Target, an acylphosphatase from Corallincola: MREARLCLVEGCVQGVGFRYYTQQEALKRGLSGYAKNLVDGRVELLIEGELSAISAMLVWLETGPRTATVESLKIDQVPCANVSEFRTL

Starting binder, a nanobody: EVQVVESGGGLVQPGGSLRLSCAASGFSLSGSPLSLGWYRQAPGNQHERVAIITSNGNTGYPDSVKGRFTISRDNAKNTGYLQMNSLKSEDTAVYYCAARDLLYRRDKYWGQGTQVTVSS

Here is the predicted structure of the unmutated complex.
């Protein structure tokens, strides 16, 4: 069953490769969506795909890549957008 | 019925150590995708997350405590821990543990907190 989550990530997460590593991790797990830098320093993520892949991705996101410091991860369930890519924005 | 209870706080001198415990009941800390976090709040401040441990065992810490605090979990005892070393006066706060189901927002459980006071 296909699901989607919208996430807001706070911390040292811009200018540290966070969107790139998040994209690579999402693609490895077969997830689609996007990672978008917000003007306030947060990163907005859409992750969409199979529930088991979403679960594993969320676990990874709690700590993120070594180059970033994730201080907060806010997660909301949202309707699927049915996208086939994972873009950095 | 579902709860976490913090313990292990107290008064300690600067440079000292404390180990906090987070006993869970009514659910399993080893559940996936559950995460366990330690938070603190000093008077007049918002909650600050000082440690996180994920269901697959990865940990994270802010720079203010990195190298001094260590989060762990004992699944057999259904208990999480925060080892706090090299304590400083700015670590004085009420410490809370919280468990969160990452798939569903509503499963975040907080305890009453335990006071840590670092004073000479």
């Amino acid at each position: 069953m296909r699901e989607a989550r919208l996430c807001l990530v706070e911390g040292c997460v811009q200018g540290v490769g966070f969107r790139y590593y998040t994209q690579q991790e999402a693609l490895k797990r077969g997830l689609s969506g996007y990672a978008k830098n917000l003007v306030d320093g947060r990163v907005e993520l859409l992750i969409e795909g199979e529930l088991s892949a979403i679960s594993a991705m969320l676990v990874w996101l709690e700590t993120g890549p070594r180059t970033a410091t994730v201080e907060s991860l806010k997660i909301d369930q949202v309707p699927c957008a049915n996208v086939s890519e994972f873009r950095t924005l | 019925e579902v709860q976490v209870v913090e313990s292990g706080g107290g008064l300690v001198q600067p440079g000292g150590s404390l180990r906090l415990s987070c006993a869970a009941s009514g659910f399993s800390l080893s559940g996936s995708p559950l995460s366990l976090g330690w938070y603190r709040q000093a008077p007049g401040n918002q909650h600050e997350r000082v440690a996180i441990i994920t269901s697959n065992g990865n940990t994270g810490y802010p720079d203010s405590v990195k190298g001094r605090f260590t989060i762990s979990r004992d699944n057999a005892k259904n208990t999480g821990y925060l080892q706090m070393n090299s304590l400083k006066s700015e670590d004085t706060a009420v410490y809370y543990c919280a468990a969160r189901d990452l798939l569903y927002r509503r499963d975040k459980y907080w305890g009453q907190g335990t006071q840590v006071t670092v004073s000479s």

The site spans a helical stretch of the target, including L51, S55, L58, V59, E62 and T63, and strand residues such as R5, V70, L73 and I75. At the start, binder S35, R49 and R100 make polar contacts with target E62, while binder L102 and L103 lie against the helix. Numbering is sequential along each chain. All structures and outcomes here are computed, not measured.

## Candidate 1

Problem: What does G60→T do in the binder's CDR2?

Solution: It comes out behind the start in the prediction. Glycine only grazes target T63, whereas threonine rests against it, so closer contact here brings no reward.

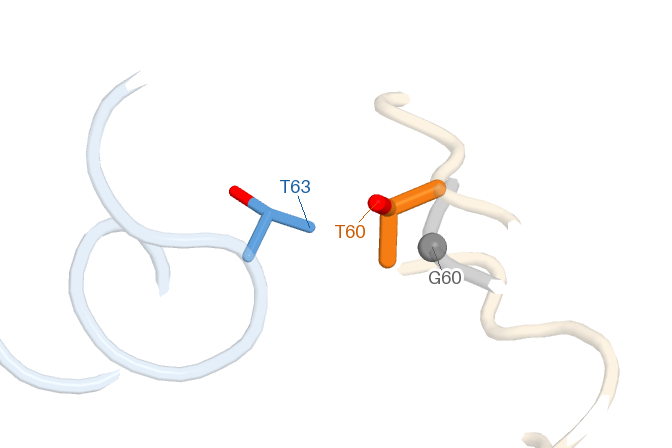
G60→T beside target T63, with the old side chain gray, the new one orange and target residues blue. Here and below, any dashes link polar atoms that lie close in one sampled model; some don't hold up in repeat predictions, and the text doesn't count them.

## Candidate 2

Problem: How do P33→S in CDR1 and T54→V in CDR2 fare together?

Solution: The pair comes out ahead in the prediction and becomes the running best. Position 33 still only brushes target S55 and V59. Valine keeps threonine's contacts with target V59 and E62, and replacing a hydroxyl with a methyl may suit the nonpolar V59, though neither change is tested alone.

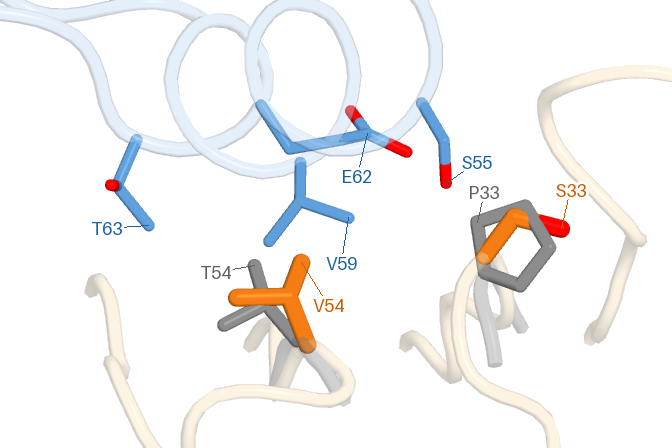
T54→V and P33→S with target S55, V59, E62 and T63.

## Candidate 3

Problem: What follows from N56→Y in CDR2 with Y104→F in CDR3?

Solution: A much weaker binder is expected. Tyrosine 56 meets target V59 as asparagine does, while position 104 gives up a faint contact with target L51. Binder R106 also loses its salt bridge to target D76. Neither change can be singled out.

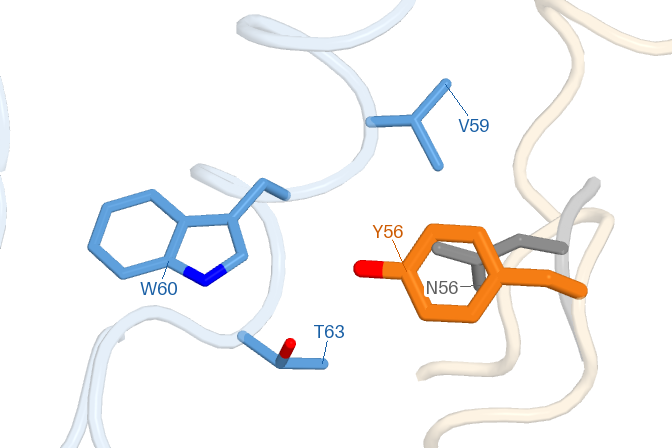
N56→Y with target V59, W60 and T63.

## Candidate 4

Problem: How does the polar change I52→N fare in CDR2?

Solution: It falls behind in the prediction. Isoleucine leans on target E62, while asparagine hydrogen-bonds to that residue's backbone. The bond may not repay the cost of taking an amide out of water.

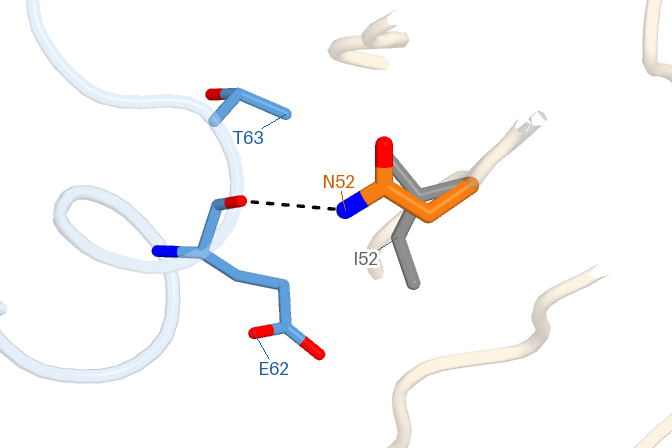
I52→N with target E62 and T63.

## Candidate 5

Problem: What happens with S35→R in CDR1 and R106→G in CDR3?

Solution: The prediction puts this candidate far behind. Arginine 35 replaces serine's hydrogen bond to target E62 with a salt bridge, but binder R49 loses its hydrogen bonds to the backbone of target E62 and V70, perhaps through crowding. Glycine 106 also drops the bridge to target D76, so either change could be responsible.

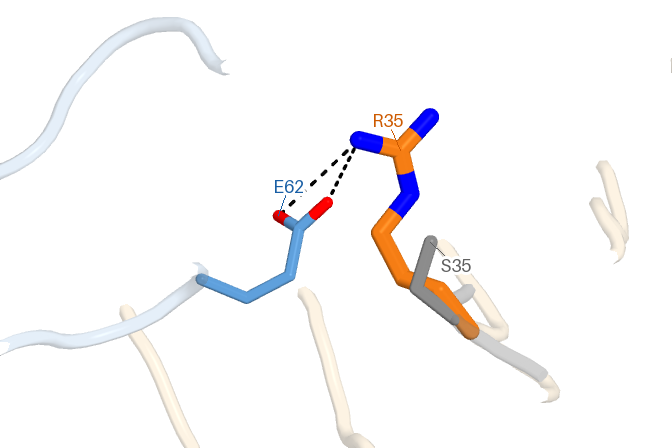
S35→R with target E62.

## Candidate 6

Problem: What does L102→W do in CDR3?

Solution: It is expected to give a much weaker binder. Leucine nestles among target L58, V59, E62 and I75. Tryptophan also reaches target S55 and L73 and hydrogen-bonds to E62, but binder R100 loses its salt bridge to that glutamate. The ring's bulk probably disturbs neighbouring contacts.

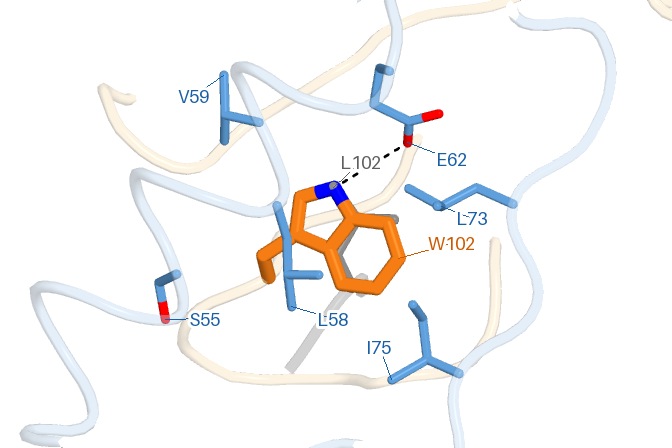
L102→W with target S55, L58, V59, E62, L73 and I75.

## Candidate 7

Problem: How does the binder fare with S55→R in CDR2 and Y104→V in CDR3?

Solution: It comes out far behind in the prediction. The original serine and tyrosine only skim target V59 and L51, respectively. The altered binder cannot be placed reliably on the target, so contacts cannot explain the drop.

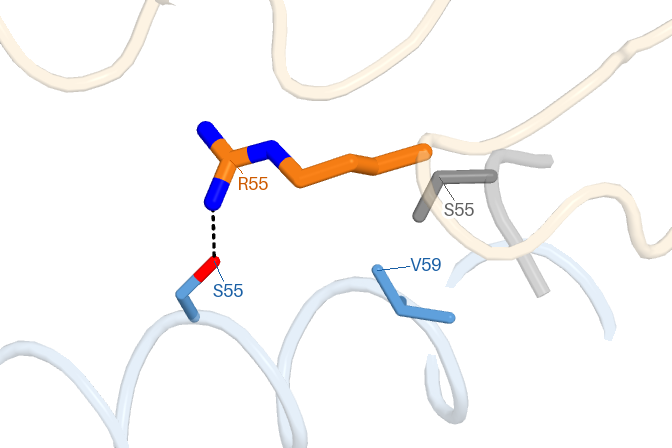
Binder S55→R with target S55 and V59.

## Candidate 8

Problem: What comes of I52→V in CDR2 with K108→Y in CDR3?

Solution: A stronger binder is expected, and both changes join the running best. Valine stays nonpolar but draws back from target E62, touching it and T63 only lightly. Neither residue at 108 holds a lasting target contact. The contacts leave this gain unexplained.

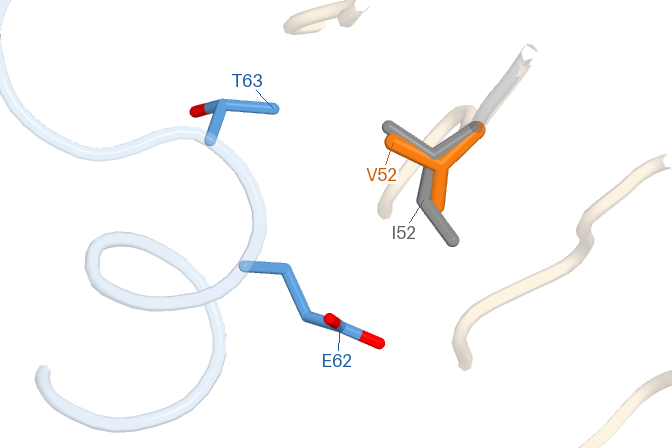
I52→V with target E62 and T63.

## Candidate 9

Problem: What does an aromatic ring do in CDR2, through G60→F?

Solution: The candidate lands far behind in the prediction. Where glycine grazes target T63, phenylalanine meets target R29, A56, V59 and W60 in a shifted pose, and binder S35 loses hold of target E62. Together with the threonine result, this suggests little room for a side chain.

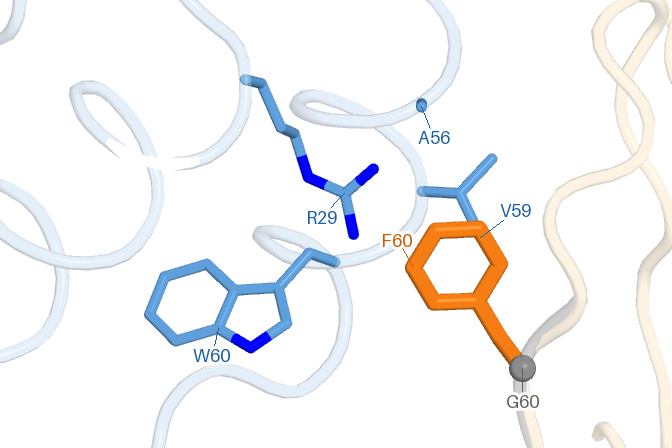
G60→F with target R29, A56, V59 and W60, the old binder laid onto the new pose.

## Candidate 10

Problem: How does R106→P fare in CDR3?

Solution: It comes out ahead in the prediction and is carried forward. Arginine touches target I75 and forms a salt bridge with D76, while proline keeps only the I75 contact. Its rigid, nonpolar ring may steady the loop enough to outweigh the lost bridge.

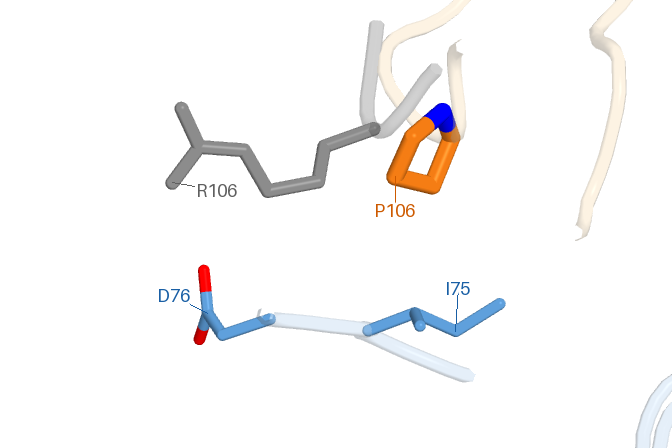
R106→P with target I75 and D76.

## Candidate 11

Problem: What do Y104→L and P106→I do together in CDR3?

Solution: They are expected to make a weaker binder. Tyrosine 104 now rests on target L51, a contact leucine lacks. Isoleucine 106 only brushes target I75 and D76, whereas proline sits against I75. Either loosened contact may contribute.

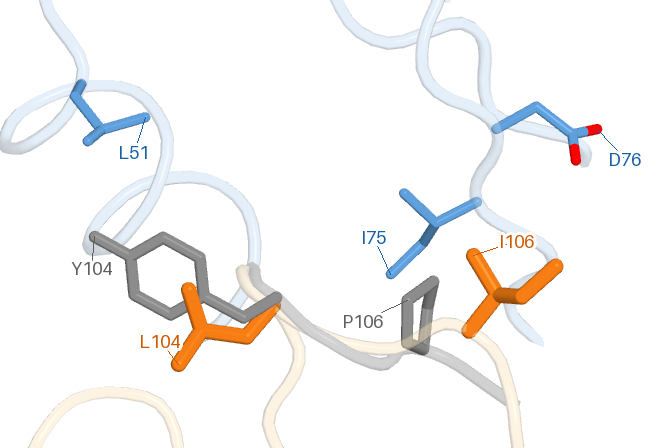
P106→I and Y104→L with target L51, I75 and D76.

## Candidate 12

Problem: What does a negative charge do in CDR1, through S32→D?

Solution: It comes out about level in the prediction, and serine stays. Both residues lie at the fringe of the interface, scarcely reaching target S55 and V59.

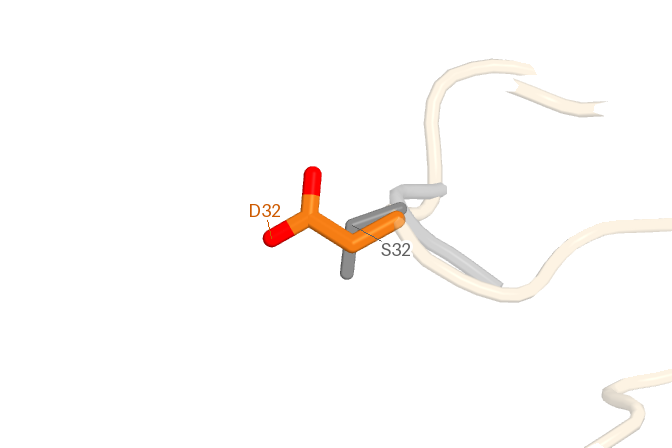
S32→D, with no target residue close enough to draw.

## Candidate 13

Problem: How does L102→Y fare in CDR3?

Solution: The prediction places it far behind. Tyrosine keeps leucine's partners, adds target S55 and hydrogen-bonds to target E62. However, the hydrogen bonds from binder S35 to target E62 and from binder L103's backbone to target R5 disappear. As with tryptophan, the ring seems too large.

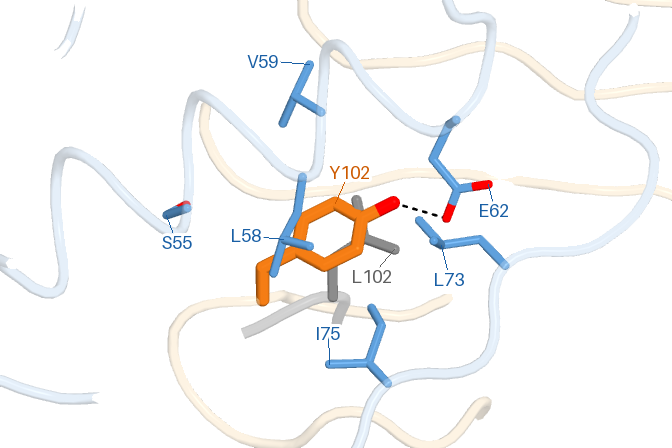
L102→Y with target S55, L58, V59, E62, L73 and I75.

## Candidate 14

Problem: What happens with V54→Y in CDR2 and L102→F in CDR3?

Solution: A much weaker binder is expected. Valine and leucine both press against target V59 and E62, and with the two rings no dependable pose emerges. Crowding would fit the other results at 102, but the two effects cannot be separated.

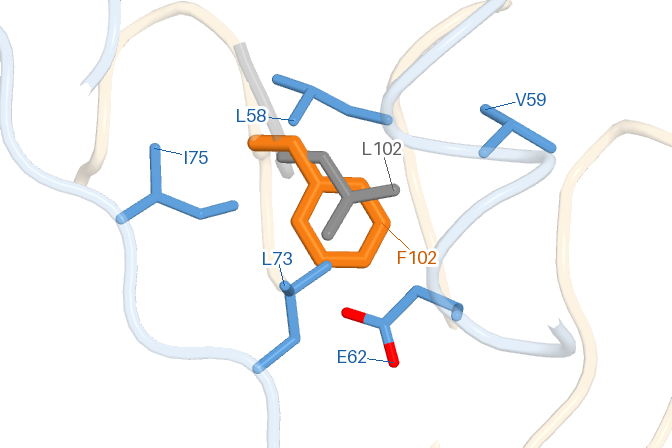
L102→F with target L58, V59, E62, L73 and I75.

## Candidate 15

Problem: What does Y108→W do in CDR3?

Solution: The prediction is essentially a tie, so tyrosine stays. Either ring only skims target E62, and a closer fit of binder V52 against that glutamate brings no clear benefit.

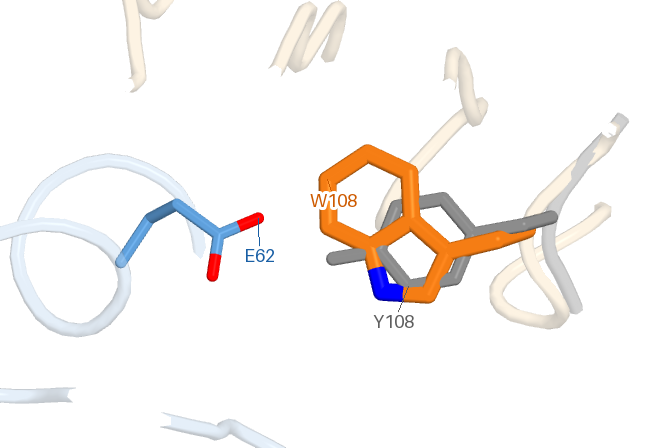
Y108→W with target E62.

## Candidate 16

Problem: What does a positive charge do in CDR1, through S32→K?

Solution: It comes out about even in the prediction and is not kept. Like serine and aspartate, lysine hardly reaches target S55 and V59, which may be why charge matters little here.

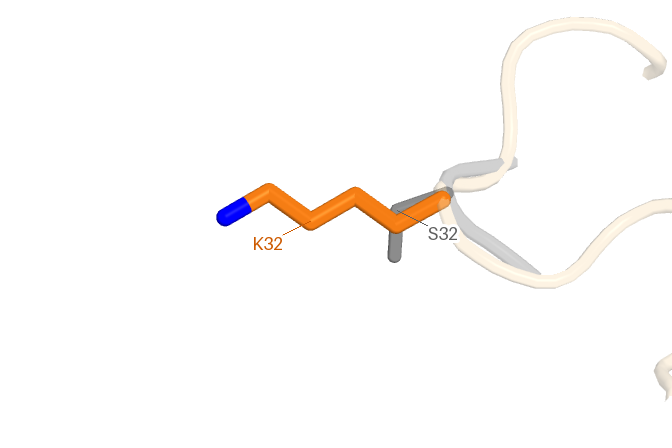
S32→K, with no target residue near enough to show.

## The overall best

Candidate 10 carries P33→S, I52→V, T54→V, R106→P and K108→Y. It comes out far ahead of the start in the prediction, with a confidently modelled interface.

Its sequence: EVQVVESGGGLVQPGGSLRLSCAASGFSLSGSSLSLGWYRQAPGNQHERVAVIVSNGNTGYPDSVKGRFTISRDNAKNTGYLQMNSLKSEDTAVYYCAARDLLYRPDYYWGQGTQVTVSS

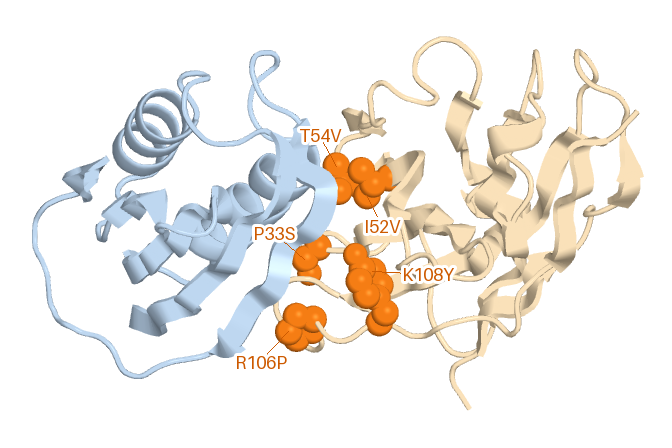
The final complex, with the target pale blue, the binder pale orange and side chains that differ from the start as orange spheres.

## What this target wants

The predictions favor an intact polar network around target E62: a hydrogen bond from binder S35 and salt bridges from binder R49 and R100. These arginines also bond to the target backbone at V70 and L73, respectively.

Around that network, they favor mostly compact nonpolar side chains: binder L102 among target L58, V59 and I75, binder V54 against target V59, and binder P106 against target I75. Binder L103 and Y104 cover target L51, with the L103 backbone bonding to target R5, and binder N56 rests on target V59.

The predictions disfavor aromatic rings at binder position 102, added bulk at 60 and asparagine at 52, while position 32 tolerates either charge. Added contacts tend not to pay when they cost existing bonds to target E62.